# Mutating an antibody Fv against a DUF3297 family protein

The target, a DUF3297 family protein from Burkholderiales: MNGTTQLPPLPDRLSIDPRSPHHVAAVFEHDVGIRLNDKERQDVEEYCISEGWIKVPAGKTLDRKGHPLLIKLKGKVEAFYR

The starting Fv: VH: EVQLQESGPSLVKPSQTLSLTCSVTGDPDDRDTWSWIRKFPGNKLEYMGYIDYKGFTLYHPSLKSRISITRDTSKNQYYLQLNSVTTEDTATYYCASEYDGVWGAGTTVTVSS VL: DIVLTQSPATLSVTPGDSVSLSCRASQSIFGKLHWYQQKSHESPRLLIKYVYALASGIPSRFSGSGSGTDFTLSINSVETEDFGMYFCQQSLRVLRTFGGGTKLEIK

The two are predicted to dock like this:
């Protein structure tokens, strides 16, 4: 058996927001990429593969705490390590 | 309103462990994330890592082998431990609230024999 | 790894001048760009969130612009209290990175 450290499996649902129950810190020690409908996006805040959506900022709109409002975009979602 | 204050030794010898405390007062958000950032001589900033409200941590890859961020939520205190320091760890250390964007006043740590 | 490059390294100006500070990202960061000010002997102070939004208590002479990889912090009519370091920071990645800073100094 080799001594190579394995990458953690990418979960079905993942958020970059540490406040989210779907945030998995170990995954973010690595560089994660997301595709929606086979086109990579780099503005993804959260994804769910089984439900087929990503959440991205809704333009320049911020909430009362100064954080971006998010919108859900539906489609085929793939997650990968770079 | 939230206020942060770092405390700890100002001088640490090489190979020792640097230990700092971040004390949070005011009205912190229950789901905030607390980070440590340091500023080197020459004004370069390095994001060292964070601890989230669930106690999970994420560390800068260059520090992962020797850094530990912990907390005591009953005291609203967050701790930085940096093992095996060298003179290159001489910096001003800050804690910060990620959600509110507020930083502490900073504490300068010199690593010298 | 997302590298933020700030230019110039130093700006020497007279109070009343208007200035622009540049921050360029090694890849698109989709408006996840923030500006901090740090005066001598003070902690960093958040100036601007998400490219455009002034943080609480920040004077209107400060403004931000840009998109994608190119961002600018503008100060209209610099006041003596504005001298100090300015840093940009990206939040696209969970592991934040900062620019190298621009020193705004009196001429």
């Amino acid at each position: 058996m080799n001594g190579t450290t394995q990458l953690p499996p990418l979960p079905d649902r993942l958020s970059i927001d540490p406040r989210s129950p779907h945030h998995v810190a170990a995954v973010f020690e690595h560089d994660v990429g997301i595709r929606l409908n086979d086109k990579e996006r780099q503005d993804v805040e959260e994804y769910c593969i089984s439900e087929g959506w990503i959440k991205v900022p809704a333009g320049k709109t911020l909430d009362r705490k100064g954080h971006p409002l998010l919108i859900k975009l539906k489609g085929k979602v793939e997650a990968f390590y770079r | 309103e939230v206020q942060l204050q770092e405390s700890g030794p100002s001088l640490v010898k090489p190979s020792q462990t640097l230990s700092l405390t971040c004390s949070v007062t005011g009205d912190p958000d229950d789901r905030d994330t607390w980070s440590w950032i340091r500023k080197f001589p020459g004004n370069k900033l390095e994001y060292m890592g964070y601890i989230d409200y669930k106690g999970f941590t994420l560390y800068h890859p260059s520090l992962k082998s020797r850094i530990s961020i912990t907390r005591d939520t009953s005291k609203n205190q967050y701790y930085l431990q940096l093992n095996s320091v060298t003179t290159e760890d001489t910096a001003t250390y800050y804690c910060a609230s990620e959600y509110d964007g507020v930083w502490g006043a900073g504490t300068t740590v010199t690593v010298s024999s | 790894d997302i590298v933020l490059t700030q230019s110039p390294a130093t700006l020497s100006v007279t109070p009343g001048d208007s200035v622009s500070l540049s921050c360029r990202a090694s890849q698109s960061i989709f408006g996840k760009l923030h500006w901090y000010q740090q005066k001598s002997h003070e902690s960093p102070r958040l100036l601007i969130k998400y490219v455009y939004a002034l943080a609480s208590g920040i004077p209107s002479r400060f403004s931000g612009s840009g998109s994608g990889t190119d961002f600018t912090l503008s100060i209209n009519s610099v006041e003596t209290e504005d001298f100090g370091m300015y840093f940009c920071q990206q939040s696209l990645r969970v592991l934040r990175t900062f620019g190298g800073g621009t020193k705004l100094e009196i001429k």

The site was mostly loops, including Ile16 to His23 and Lys60 to Pro68, with helical Ala25, Phe28 and Glu29 and a strand residue, Glu45. Binder residues are marked HC (heavy chain) or LC (light chain), and unmarked residues are the target's. Numbering runs sequentially along each chain, not by an antibody scheme. All structures and binding changes were computed, and none was checked by measurement.

## Round 1

The binder was altered by HC tyrosine 99 to glutamine and LC tyrosine 52 to glutamate, leaving its predicted grip about the same. HC Tyr99 had packed against Arg19, Lys65 and His67, whereas glutamine hydrogen-bonded to Arg19. LC Glu52 replaced packing on Lys60 with a salt bridge, while HC Asp29 lost its bridge to Arg19. Gains and losses may have cancelled, and the start remained the working design.

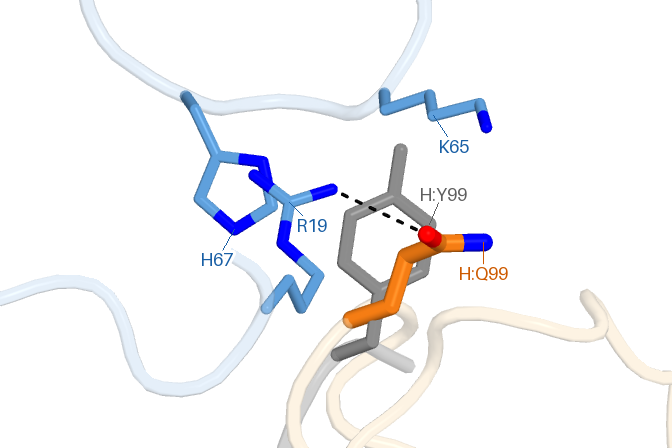
HC tyrosine 99 to glutamine beside Arg19, Lys65 and His67, with the old side chain gray, the new one orange and target residues blue. Here and below, any dashes link polar atoms that lie close in one sampled model; the text follows the consensus of the predictions, so the two can differ.

## Round 2

Put simply, LC tyrosine 52 to arginine with LC arginine 93 to threonine left the modelled binder sticking much as before. LC Arg52 put a like charge near Lys60. LC Thr93 gave up a salt bridge to Asp31 but also removed a positive charge near Arg82, perhaps a compensation. Neither mutation was kept.

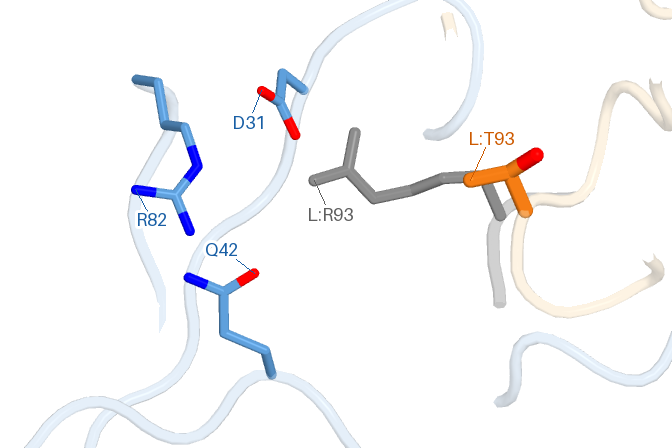
LC arginine 93 to threonine, with Asp31, Gln42 and Arg82.

## Round 3

HC aspartate 29 to asparagine and LC arginine 93 to asparagine produced looser predicted binding than the working design and were dropped. No reliable pose emerged. The original residues had bridged to Arg19 and Asp31, respectively. Each bridge had been lost before without evident cost, so losing both may have mattered.

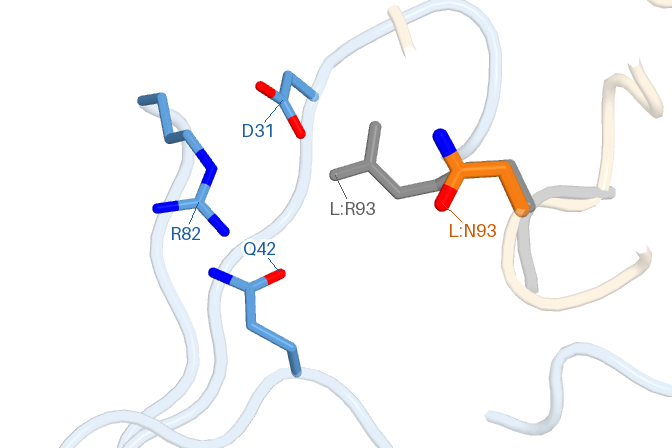
LC arginine 93 to asparagine, with Asp31, Gln42 and Arg82.

## Round 4

Consider HC aspartate 52 to tyrosine with HC tyrosine 99 to valine: predicted affinity fell, and the pair was discarded. The model could not place the binder confidently. HC Asp52 had only grazed Pro18 and His23, where a large ring might not fit. Valine at HC 99 would also lack the reach and polar tip of tyrosine or glutamine near Arg19.

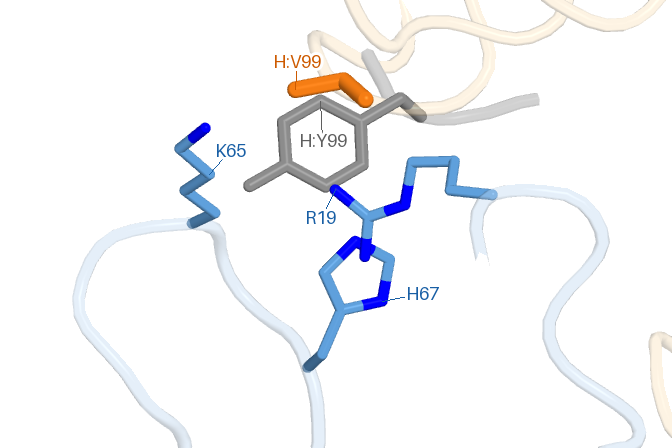
HC tyrosine 99 to valine, with Arg19, Lys65 and His67.

## Round 5

The variant with LC lysine 49 to glycine and LC leucine 92 to arginine behaved, computationally, much like the working design. The framework lysine's faint contact with Gly66 disappeared. LC Leu92 had skimmed Ile16, Gln42 and Asp43, and arginine reached the Gln42 backbone with a hydrogen bond. That brought no net gain, and neither mutation was retained.

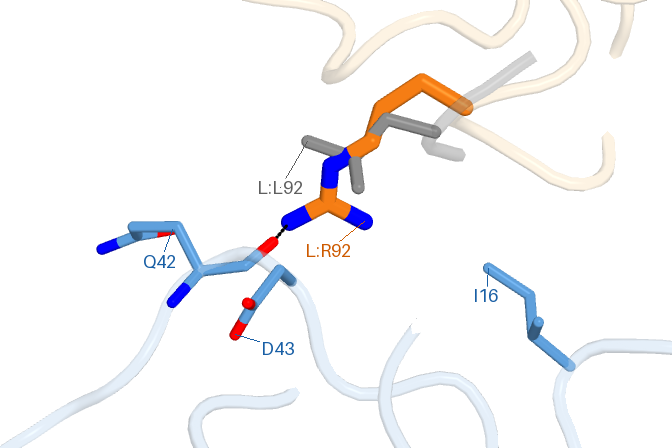
LC leucine 92 to arginine, with Ile16, Gln42 and Asp43.

## Round 6

With LC phenylalanine 30 to tyrosine and LC alanine 53 to histidine, the predicted grip stayed about level. LC Tyr30 packed on Gln42 and Asp43 just as phenylalanine had. LC His53 rested on Leu62, which alanine had scarcely reached, and hydrogen-bonded to the Lys60 backbone. Elsewhere, HC Arg31 stopped packing on Arg19. The working design stood.

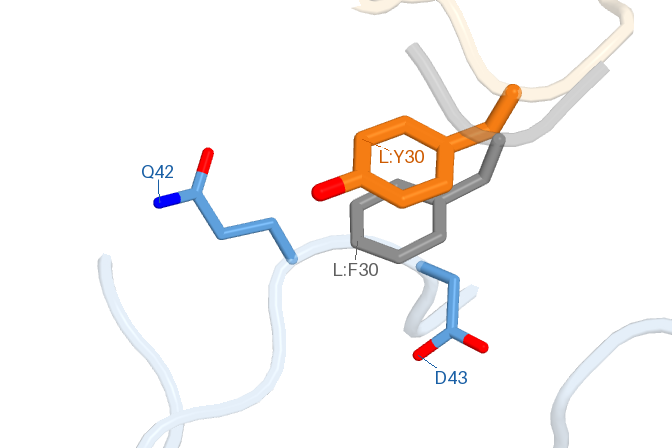
LC phenylalanine 30 to tyrosine, with Gln42 and Asp43.

## Round 7

HC aspartate 29 to glutamine plus HC leucine 58 to isoleucine left the binder expected to stick about as well as before. HC Gln29 traded the Arg19 salt bridge for a hydrogen bond to Lys65. HC Ile58 lost leucine's packing on Phe28, suggesting that this contact was sensitive to branching but dispensable here. Neither went forward.

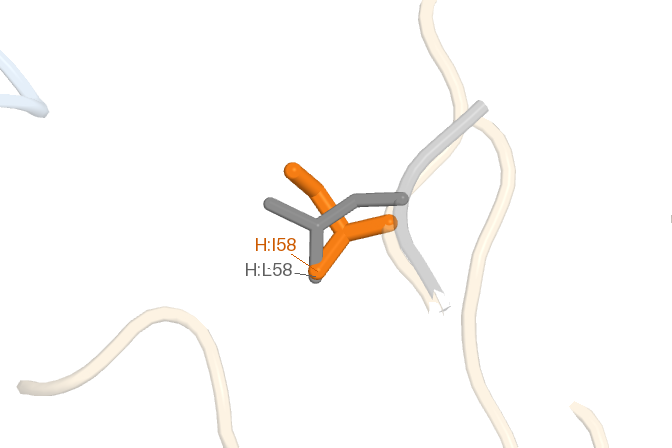
HC leucine 58 to isoleucine, the old binder laid onto the new pose, with no target residue near enough to draw.

## Round 8

LC tyrosine 50 to histidine and LC arginine 93 to aspartate gave weaker computed binding and were set aside. There was no trustworthy pose to inspect. LC Tyr50 had lain across Leu62, Gly66, His67 and Pro68, a surface that a smaller, more polar ring might cover poorly. LC Asp93 could also have repelled Asp31, arginine's former partner.

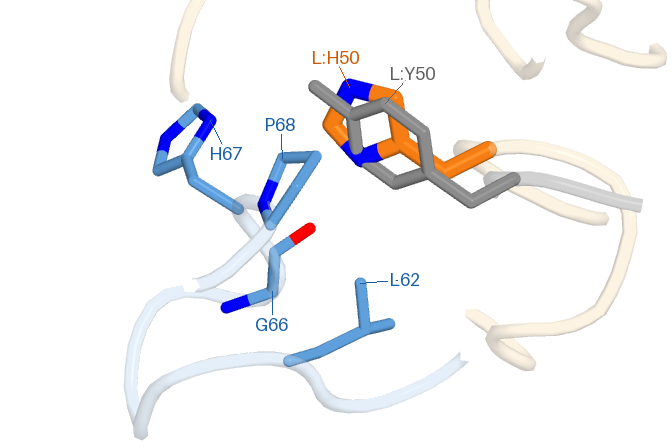
LC tyrosine 50 to histidine, laid onto the earlier pose, with Leu62, Gly66, His67 and Pro68.

## Round 9

Take HC aspartate 52 to asparagine with LC valine 94 to leucine: predicted affinity rose, and this became the working design. Where aspartate had hardly touched the target, HC Asn52 hydrogen-bonded to the Pro18 backbone. An amide can donate to a carbonyl, which a carboxylate cannot. The longer LC Leu94 kept valine's contacts with Ile16, His23 and Phe28 and added Pro18. Either or both could have supplied the gain.

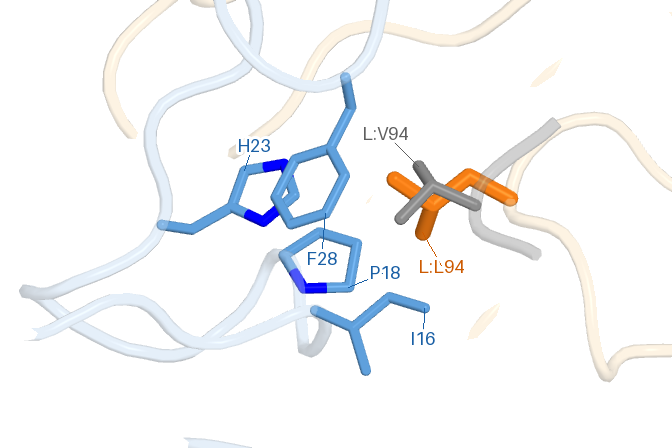
LC valine 94 to leucine, with Ile16, Pro18, His23 and Phe28.

## Round 10

The variant carrying HC lysine 54 to valine and HC phenylalanine 56 to valine was predicted to be a poorer binder and was rejected. Its placement was uncertain. In the working design, HC Lys54 hydrogen-bonded to the Pro21 backbone and HC Phe56 packed on Ala25. Valine's side chain cannot make that bond and was probably too short to replace the ring.

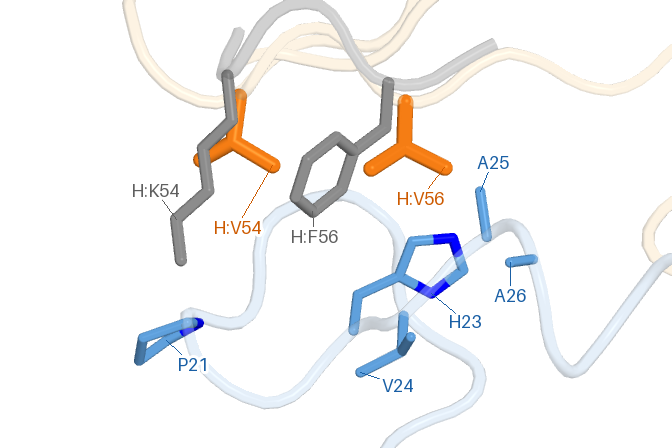
HC lysine 54 and phenylalanine 56 to valine, laid onto the earlier pose, with Pro21, His23, Val24, Ala25 and Ala26.

## Round 11

Changing HC tyrosine 99 to aspartate and LC phenylalanine 30 to leucine kept the modelled grip roughly as it was. HC Asp99 still packed on Arg19, now with a salt bridge, and hydrogen-bonded to His67, while HC Asp29 gained a bridge to Lys65. LC Leu30 preserved the packing on Gln42 and Asp43. Polar bonds apparently could substitute for the tyrosine ring without bettering it, and the working design was unchanged.

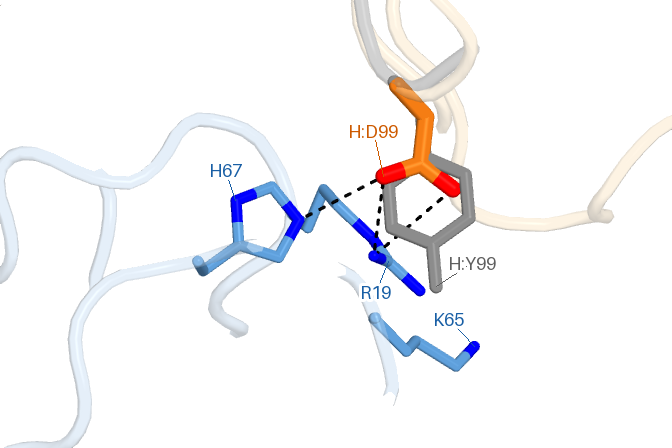
HC tyrosine 99 to aspartate, with Arg19, Lys65 and His67.

## Round 12

HC aspartate 29 to valine with HC threonine 33 to arginine made the binder stick far less tightly in the prediction. No credible pose remained, and the pair was abandoned. HC Thr33 had packed on Pro18, where arginine could plausibly crowd the loop and bring positive charge toward Arg19. Valine simultaneously removed the HC 29 salt bridge to Arg19.

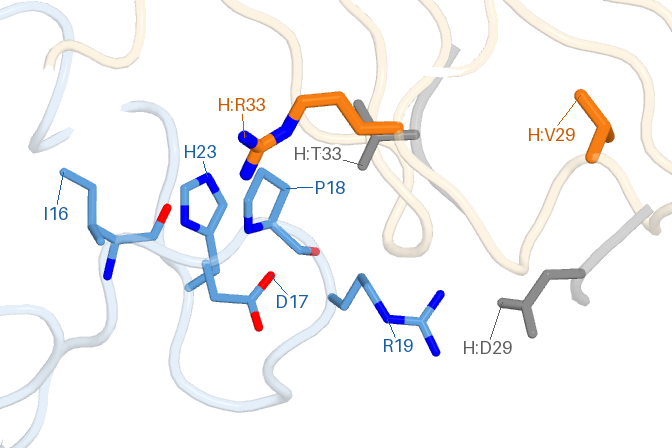
HC threonine 33 to arginine and aspartate 29 to valine, laid onto the earlier pose, with Ile16, Asp17, Pro18, Arg19 and His23.

## Round 13

Compared with the working design, HC lysine 54 to tyrosine and HC leucine 58 to lysine produced much looser predicted binding and were discarded. The pose was unresolved. As in round 10, the lysine that bonded to the Pro21 backbone was gone. HC Leu58 had packed on Phe28 and Glu29, and a charge against Phe28 may have cost more than isoleucine's simple loss of contact.

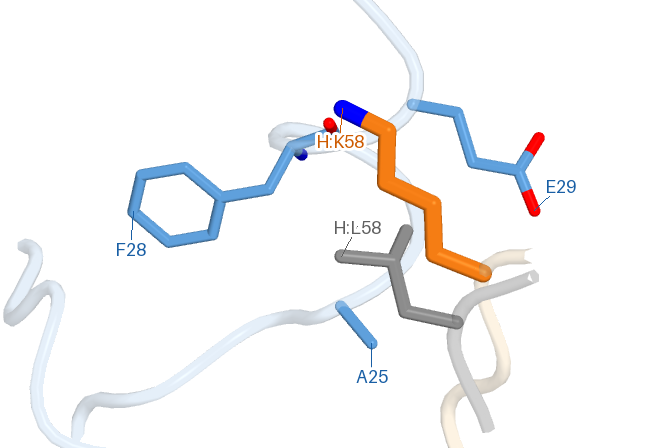
HC leucine 58 to lysine, laid onto the earlier pose, with Ala25, Phe28 and Glu29.

## Round 14

For HC aspartate 32 to isoleucine with LC phenylalanine 30 to arginine, computed affinity was neither clearly raised nor lowered. HC 32 only brushed Arg19 either way. LC Arg30 gave up packing on Asp43 but stayed against Gln42 and hydrogen-bonded to its backbone. LC 30 thus seemed tolerant of varied chemistry, though neither mutation was adopted.

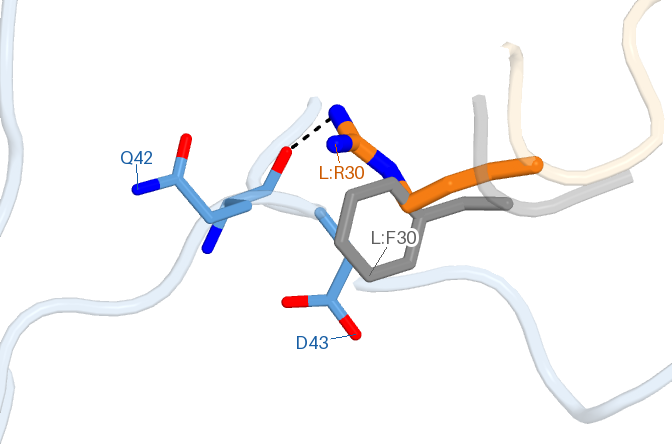
LC phenylalanine 30 to arginine, with Gln42 and Asp43.

## Round 15

The variant with HC threonine 33 to isoleucine and HC phenylalanine 56 to leucine was a weaker binder in the model and was not kept. The respective contacts with Pro18 and Ala25 vanished, and the pose shifted. HC Arg31, HC Tyr50 and HC Asn52 lost hydrogen bonds to Arg19, His23 and Pro18. New LC packing on Ile16 and Asp31 apparently did not compensate.

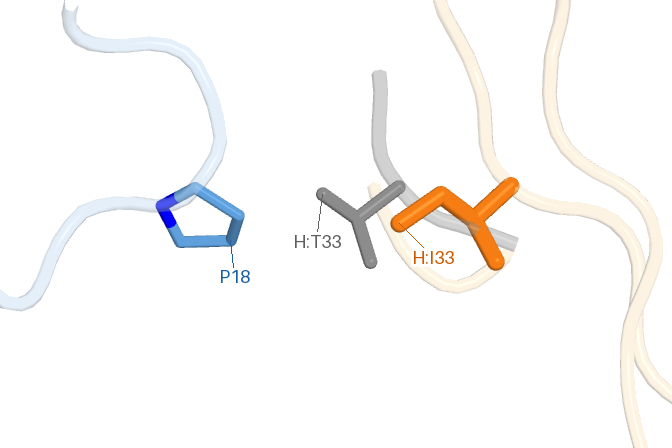
HC threonine 33 to isoleucine, with Pro18.

## Round 16

The binder received HC arginine 31 to histidine and LC leucine 94 to methionine, which loosened its predicted grip. It settled into a different pose. HC His31 merely grazed Arg19, losing arginine's hydrogen bonds there. LC Met94 left the Ile16, Pro18, His23 and Phe28 patch and just skimmed Ala25 and Glu29. That patch may prefer a branched side chain, though either mutation could have moved the binder. Both were dropped.

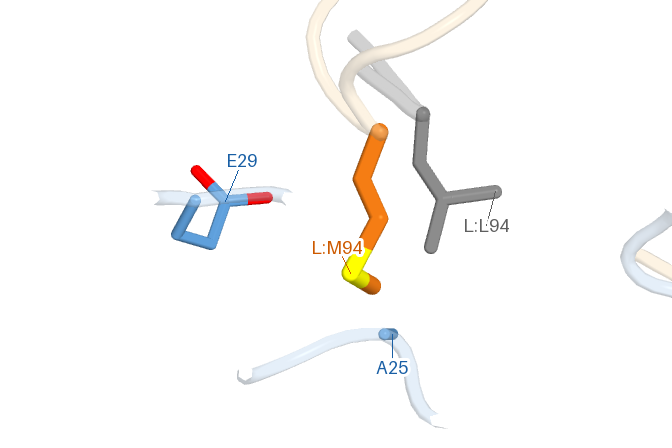
LC leucine 94 to methionine, the old binder laid onto the new pose, with Ala25 and Glu29.

## Round 17

Put simply, HC glutamate 98 to phenylalanine with LC leucine 92 to tyrosine made the binder stick far more tightly in the prediction, giving a new working design. Glutamate had made no lasting contact, whereas HC Phe98 packed on Pro18, a pairing that suits aromatic rings. Neighbouring HC Tyr99 left Lys65, packed on Asp17 and Pro18, and hydrogen-bonded to Asp17. LC Tyr92 packed on Gln42, which leucine had only brushed, and bonded to its backbone. LC Arg92 had made such a bond without net gain, so the added packing probably mattered, but neither mutation was tested alone.

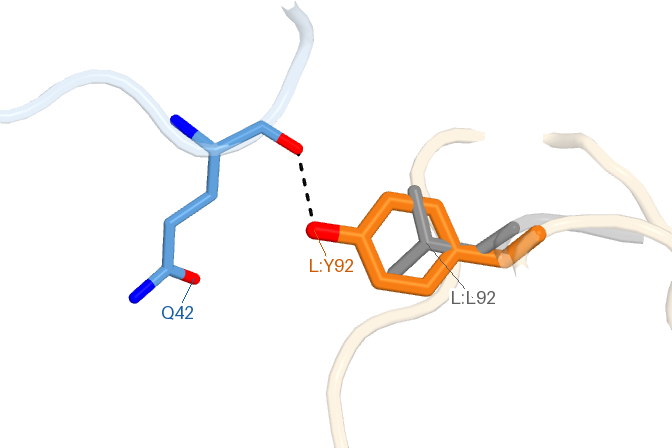
LC leucine 92 to tyrosine, with Gln42.

## Round 18

LC alanine 53 to histidine and LC arginine 96 to lysine produced tighter predicted binding, and both were kept. LC His53 again packed on Leu62 and hydrogen-bonded to the Lys60 backbone, while LC 96 had no steady target contact before or after. Histidine was the visible change, but the same contacts had brought no gain in round 6, so the background or an indirect effect of lysine may have contributed.

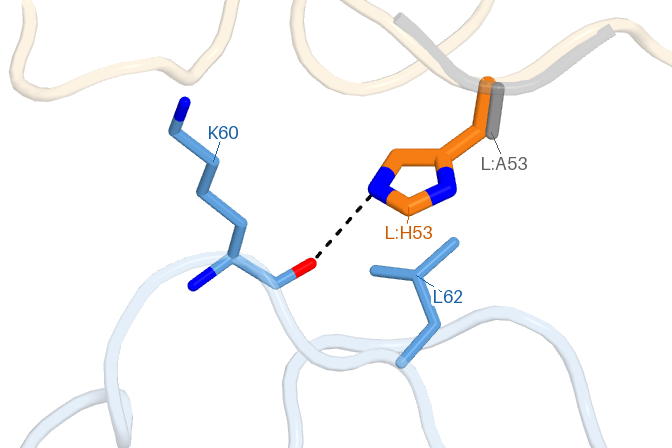
LC alanine 53 to histidine, with Lys60 and Leu62.

## The final design

The best design came from round 18: VH: EVQLQESGPSLVKPSQTLSLTCSVTGDPDDRDTWSWIRKFPGNKLEYMGYINYKGFTLYHPSLKSRISITRDTSKNQYYLQLNSVTTEDTATYYCASFYDGVWGAGTTVTVSS VL: DIVLTQSPATLSVTPGDSVSLSCRASQSIFGKLHWYQQKSHESPRLLIKYVYHLASGIPSRFSGSGSGTDFTLSINSVETEDFGMYFCQQSYRLLKTFGGGTKLEIK

It carried HC Asn52, HC Phe98, LC His53, LC Tyr92, LC Leu94 and LC Lys96. Its interface was modelled confidently, and its predicted binding was far stronger than the start's.

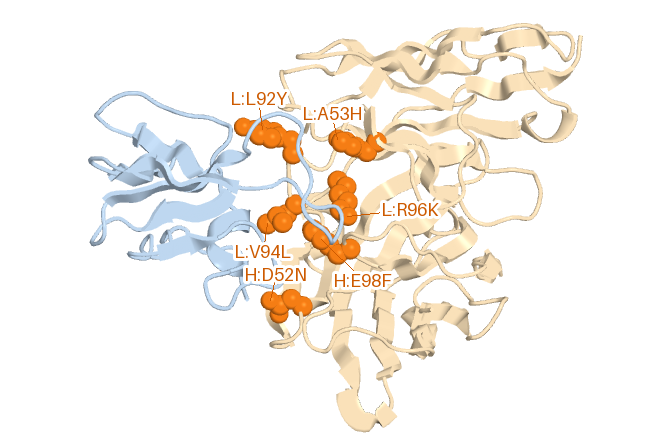
The final complex, target pale blue and binder pale orange, with side chains that differ from the start as orange spheres.

## What this target wants

The predictions favored enclosing Pro18 and its neighbours: a small threonine at HC 33, an amide donor at HC 52, aromatics at HC 50, 98 and 99, and leucine at LC 94 against Ile16, His23 and Phe28. Around that centre, they favored side chains that both pack and bond to the target's backbone, namely tyrosine at LC 92 for Gln42 and histidine at LC 53 for Lys60. Because mutations came in pairs, these individual preferences remained inferences.

The models also supported keeping HC Arg31 at Arg19, HC Lys54 at Pro21, HC Phe56 near Ala25 and LC Tyr50 on Leu62 and Pro68. LC 30 and LC 52 were permissive, and new salt bridges brought no net predicted gain. The changes to avoid, each seen in a pair with weaker predicted binding, were extra bulk at HC 33 or HC 52, valine at HC 99, methionine at LC 94, lysine beside Phe28 at HC 58, and an acid facing Asp31 at LC 93.